Editing a minibinder against a Caldalkalibacillus transposase zinc-finger protein

The starting design is a 67-residue minibinder that rests its first two helices against a Caldalkalibacillus protein containing a transposase IS204/IS1001/IS1096/IS1165 zinc-finger domain. All structures and binding outcomes here are computed, not measured.

Target sequence: MKTDIRLPLGLPEFTVLKQEITENKVVIQVETMDPPERCPYCGFQELKKHDQRLRRVRDLPIHNRPVYLIIQLKRWHCTNCQEIFDEHLPSVPKSKHQTHRFRKYVFDMCHGVTISYVSRQVHLPYKTGVGHCGWFSR

Starting design: QSFEEMEEYMRVDELYSEVVTFYYKYGIPVKPLYDIYDDVLSGKISAKEAYEKLEKRYEEAKKKYGQ

Folding the sequences together gives this model.
């Protein structure tokens, strides 16, 4: 398509399974590209997939639309030490619902400009501007 | 929570992810990193202490395995 472009996601551990783009949001379903090679506890290489669950994570906005990553997060079982562990996601803090880059984006916005400036740039009331800095959306 | 406190925890999270990624790359058991992270989450150590511990381990691992 001559009007289409393709851009790398910028989250190197993920492969895209599906994406949906609407007027008000982008939803990207992903999974990790490579399985873990070794148990993080004992280093043993015989690992079995235990289960998976969906995890919803905010990422940087695209064309002023919020981006939601839906991650098929896998857990693995080490047959040597019997530990069960989540796969490692370099781009997402453990137990958080935002990518590292989204957290930094919000932090820089709140630190690099006044709440008043943010409110004017996005045409929102001052109180709403405070909410959009992400400080209250943890 | 102040912005400074939030930044300290964010920096710990970023460093943690980076060090775990490095350990995985070179096959280094990550249990000690998990222990540090659990300690900061539980409040047993401060964000500053966690950062220092992670940084020390990262530098040691880079020296031993990083070319």
């Amino acid at each position: 398509m001559k009007t289409d472009i393709r851009l790398p996601l910028g989250l190197p551990e993920f492969t895209v399974l599906k994406q949906e783009i609407t007027e008000n949001k982008v939803v990207i379903q992903v999974e990790t590209m490579d399985p873990p090679e070794r148990c993080p506890y004992c280093g043993f290489q015989e690992l079995k997939k235990h289960d998976q669950r969906l995890r919803r994570v905010r990422d940087l906005p695209i064309h002023n639309r919020p981006v939601y990553l839906i991650i098929q997060l896998k857990r693995w079982h080490c047959t040597n030490c019997q530990e069960i562990f989540d796969e490692h996601l370099p781009s997402v803090p453990k137990s958080k619902h935002q990518t590292h880059r989204f957290r930094k984006y919000v932090f820089d916005m709140c630190h690099g400009v006044t709440i008043s400036y943010v409110s004017r740039q996005v045409h929102l009331p001052y109180k709403t501007g405070v909410g959009h800095c992400g400080w209250f959306s943890r | 929570q102040s912005f400074e406190e939030m930044e300290e925890y964010m920096r710990v999270d970023e460093l943690y992810s980076e060090v775990v990624t490095f350990y995985y790359k070179y096959g280094i058991p990550v249990k000690p990193l998990y222990d540090i992270y659990d300690d900061v989450l539980s409040g047993k150590i401060s964000a500053k202490e966690a950062y220092e511990k992670l940084e020390k381990r990262y530098e040691e691992a880079k020296k031993k395995y990083g070319q």

Binder helix 1 begins against target F107, passes R103 and H100, and ends beside H88. Helix 2 runs back from target P40 and Y41 toward K94. Each trial is made on, and compared with, the best design so far, called the working design. Edited positions always belong to the binder.

1. The edits are M to E at position 10 and K to R at position 31. M10 lies against target R103 and F107, while K31 touches target Y41 and shares a backbone hydrogen bond with P40. The pair is predicted to weaken binding greatly. No reliable pose emerges; a charge beside F107 may be costly, but either edit could be responsible.

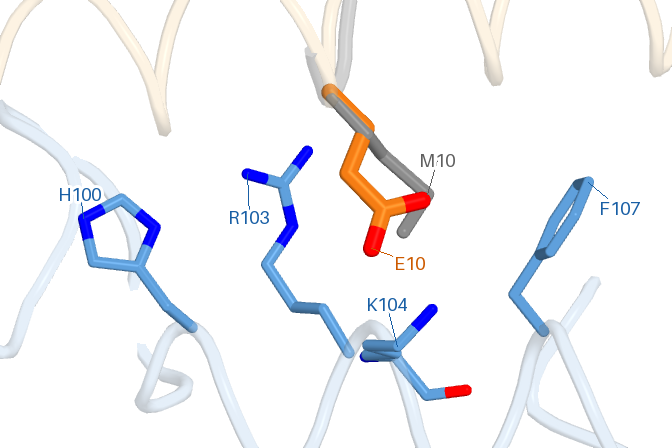
M to E at position 10, overlaid on the earlier pose, with the old side chain gray, the new one orange and target H100, R103, K104 and F107 blue. The close-ups each come from a single predicted structure, whose polar contacts are dashed; the description keeps to bonds found in a majority of the models.

2. V to A at position 30 shortens a helix 2 residue that touches target P40 and hydrogen-bonds to it, backbone to backbone. The modelled interface improves greatly, and this becomes the working design. Alanine keeps only the hydrogen bond, suggesting that a small side chain lets the backbones meet more comfortably.

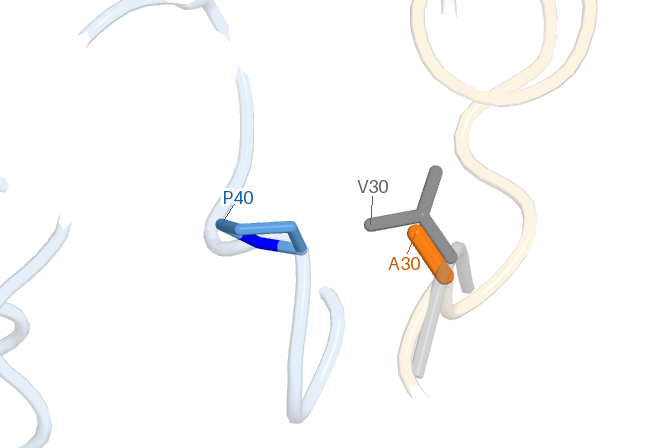
V to A at position 30, beside target P40.

3. K to R at position 31, now alone, replaces the lysine resting on target Y41. This is expected to hurt. Arginine keeps that contact and adds a salt bridge to target E83, but binder M10 loses contact with target K104. The new pairing may shift the binder unfavorably.

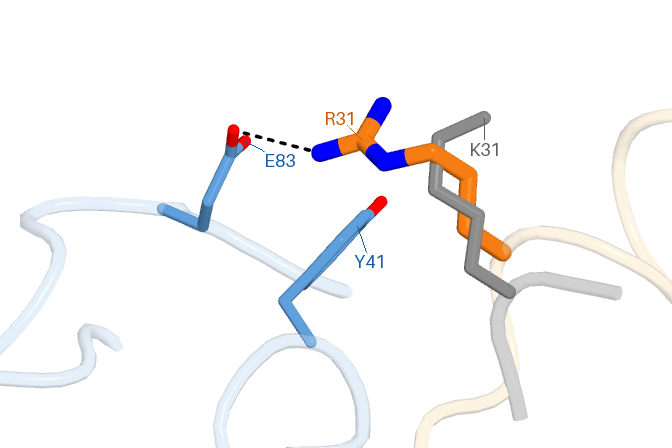
K to R at position 31, with target Y41 and E83.

4. F to N at position 3 removes a ring lying against target F107 and H111. Predicted binding is about the same, and the edit is not kept. Asparagine touches only H111, so the ring appears dispensable.

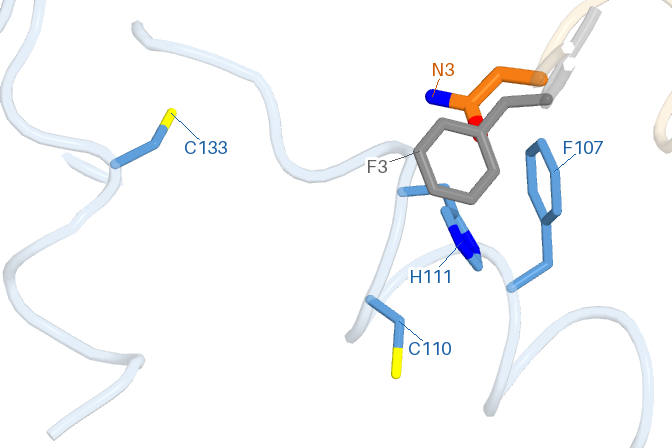
F to N at position 3, near target F107 and H111.

5. F to E at position 3 comes with P to V at position 32. F3 touches target F107 and H111; P32 has no consistent partner. The modelled interface deteriorates sharply. Glutamate retains only H111, as asparagine does, and valine gains no steady contact. Contacts alone do not explain the loss, which may reflect the charge or the missing proline.

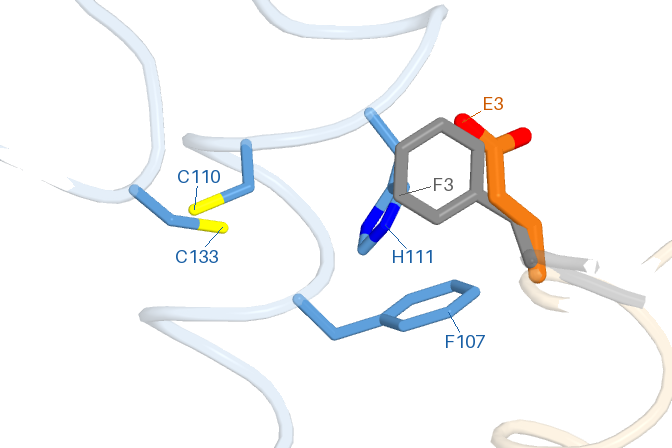
F to E at position 3, near target F107 and H111.

6. F to Y at position 3 adds a hydroxyl to the ring on target F107 and H111, and E to D at position 14 shortens the residue on target H100. Together they are expected to hurt badly. The binder cannot be placed with confidence, leaving the cause unresolved.

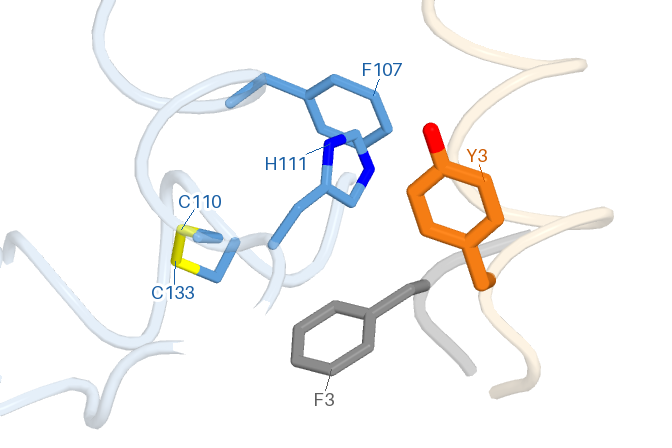
F to Y at position 3, near target F107 and H111.

7. D to N at position 13 neutralizes a residue that touches target P93 and forms a salt bridge with R103. Predicted binding weakens greatly, with no dependable pose. Since asparagine is nearly the same size, the lost charge is the likely cause.

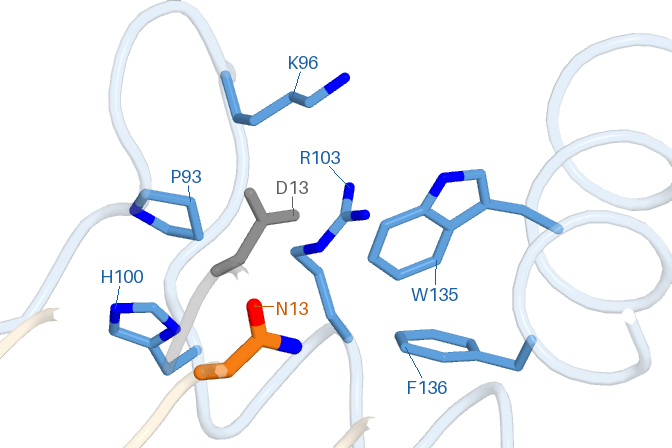
D to N at position 13, with target P93 and R103.

8. This trial combines S to Y at position 17 with K to V at position 31. S17 sits against target P90 and H100, hydrogen-bonding to H100 and, through its backbone, to H88; K31 touches target Y41. The modelled interface deteriorates severely, and no clear pose remains. Tyrosine may be too large for the serine's niche, though valine could contribute.

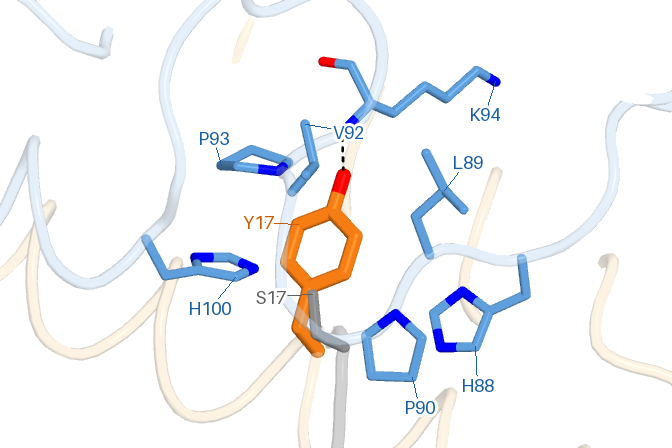
S to Y at position 17, among target H88, P90 and H100.

9. A to L at position 30 enlarges the residue whose backbone bonds to target P40. The edit is predicted to weaken binding greatly and yields no trustworthy pose. With alanine ahead of both valine and leucine, space here seems tight.

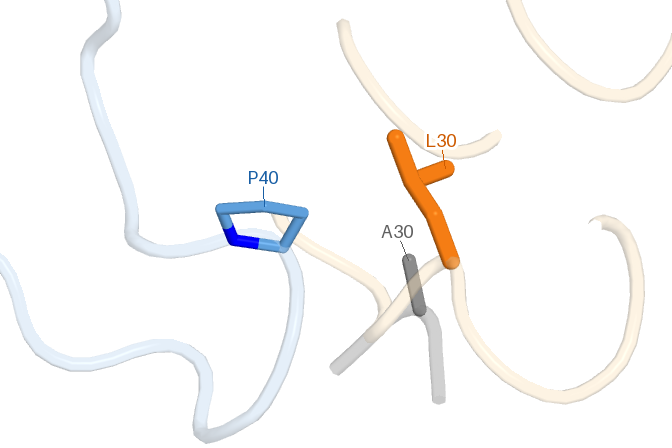
A to L at position 30, beside target P40.

10. T to L at position 21 replaces a residue that hydrogen-bonds to target H88 through both backbone and side chain. This is expected to hurt severely. The binder's placement becomes uncertain, plausibly because leucine adds bulk and lacks the hydroxyl.

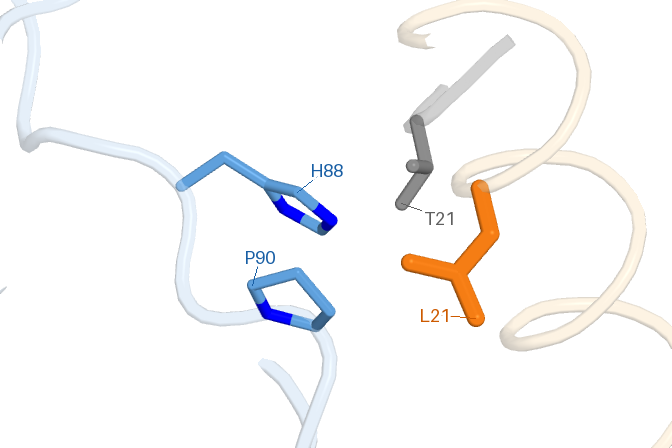
T to L at position 21, with target H88 and P90.

11. V to I at position 20 accompanies Y to A at position 24. Both old residues touch target H88, and Y24 also meets target P40. Predicted binding is far weaker, without a reliable pose. Losing the ring or crowding H88 could each explain it.

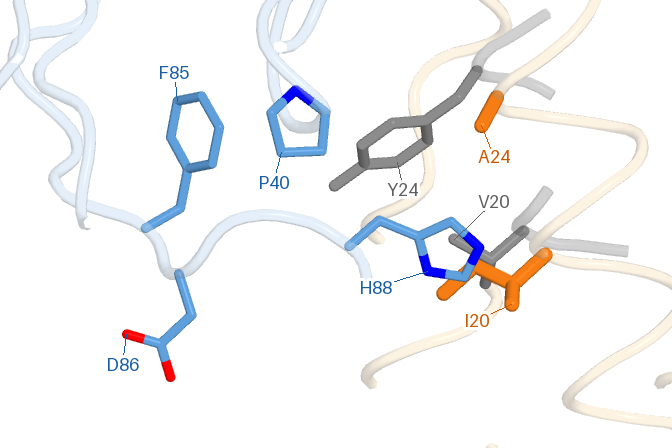
Y to A at position 24 and V to I at position 20, with target P40 and H88.

12. The edits are P to L at position 29 and L to E at position 41. P29, in the binder's loop, only grazes target P40 and Y41; L41, in helix 2, has no steady partner. The pair is predicted to strengthen binding, and both edits join the working design. L29 lies against target Y41 and C42, while E41 forms a salt bridge with target K96. Nonpolar contact, charge pairing or both may supply the gain.

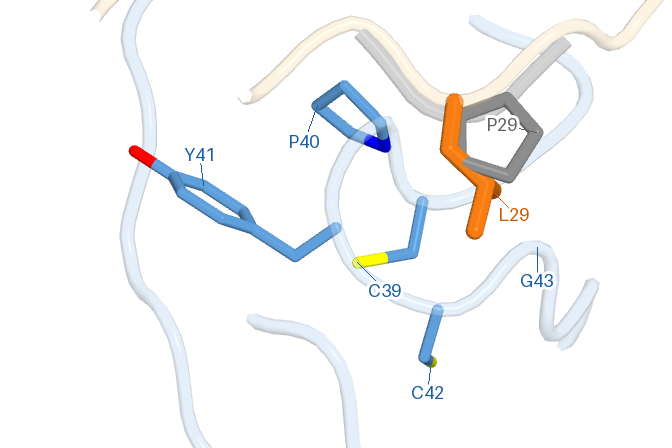
P to L at position 29, beside target P40, Y41 and C42.

13. E to Q at position 14 and T to N at position 21 alter the contact with target H100 and the hydrogen bonding to H88, respectively. The modelled interface deteriorates greatly. Q14 still touches H100, and N21 bonds to H88 and the backbone of target P90. Helix 2 gains contacts, but binder F3, D13 and Y16 stop resting on target F107, P93 and K94, respectively, suggesting that helix 1 sits less well.

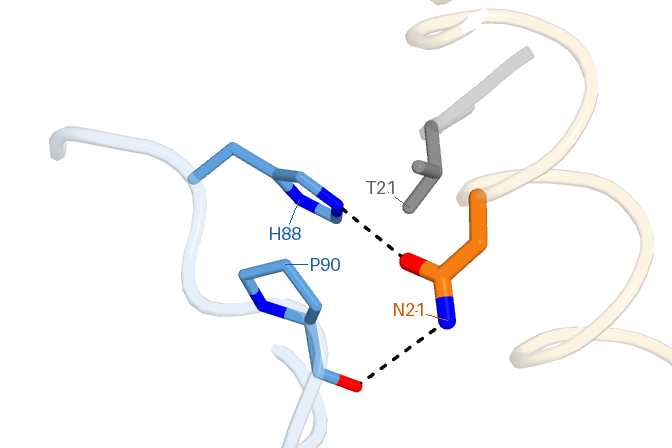
T to N at position 21, with target H88 and P90.

14. Y to H at position 24 changes the ring on target P40 and H88, while L to V at position 29 trims the residue on target Y41 and C42. Little changes in predicted binding, so the working design stands. Histidine keeps only H88, valine keeps both partners, and binder K31 regains its backbone bond to P40. Both substitutes seem similar enough to serve.

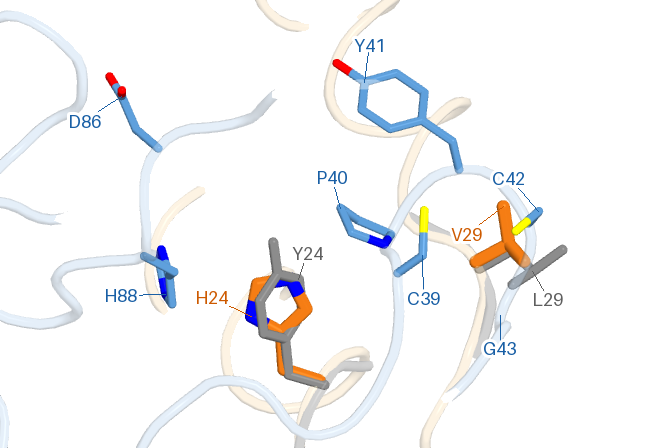
L to V at position 29 and Y to H at position 24, with target P40, Y41, C42 and H88.

15. L to E at position 29 is paired with Y to M at position 34. L29 touches target Y41 and C42; Y34 touches target P40 and Y41. The combination is expected to hurt greatly, and no convincing pose is found. This largely nonpolar patch may disfavor the charge, need the ring, or both.

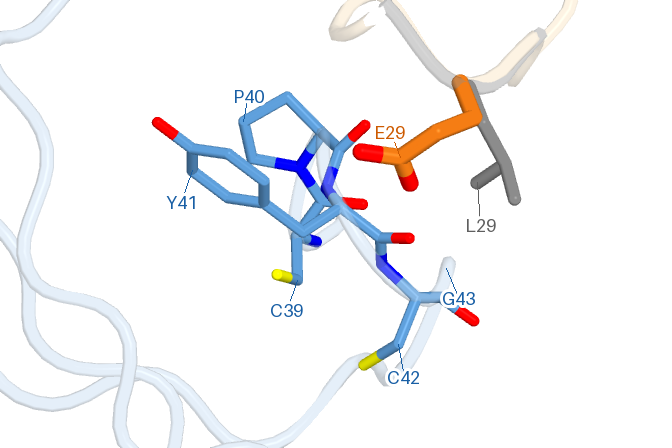
L to E at position 29, overlaid on the earlier pose beside target Y41 and C42.

16. E to M at position 7 replaces a glutamate lying against target F107. Binding is predicted to weaken. Methionine touches the same ring, so the contacts offer no explanation.

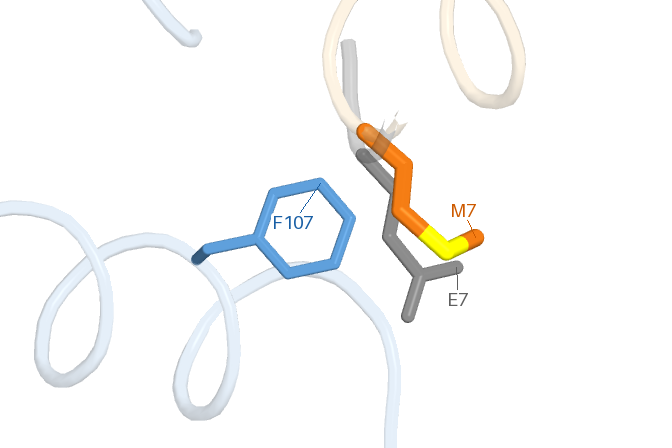
E to M at position 7, beside target F107.

17. E to I at position 14 swaps the acid on target H100 for a branched hydrocarbon. The modelled interface holds about steady, and the working design keeps glutamate. Isoleucine also touches H100, suggesting that charge is unnecessary here.

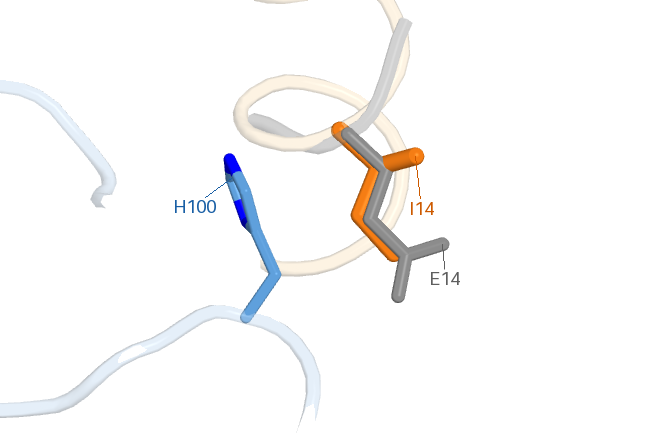
E to I at position 14, beside target H100.

The best design carries V to A at position 30, P to L at position 29 and L to E at position 41. Its interface is modelled confidently, and it is predicted to bind far better than the start.

Final design: QSFEEMEEYMRVDELYSEVVTFYYKYGILAKPLYDIYDDVESGKISAKEAYEKLEKRYEEAKKKYGQ

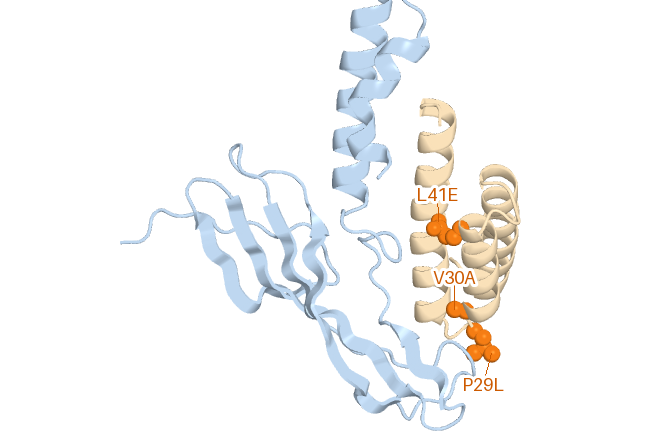
The final complex, with the target pale blue, the binder pale orange and the side chains changed from the start as orange spheres.

Along helix 1, the predictions favor an acid at position 13 facing target R103 and threonine at 21 bonding to target H88. They also favor glutamate over methionine at 7. Binder M10 on target F107, a small S17 by target H100, and rings at 24 and 34 are sensible to retain, though that evidence comes only from paired edits. Position 3 tolerates asparagine, and 14 tolerates isoleucine.

At the target's P40 loop, the predictions favor alanine at position 30 and lysine over arginine at 31. A nonpolar residue at 29 and glutamate at 41, reaching target C42 and K96 respectively, are expected to help together. The clearest things to avoid are bulk at 30, leucine at 21 and loss of the charge at 13.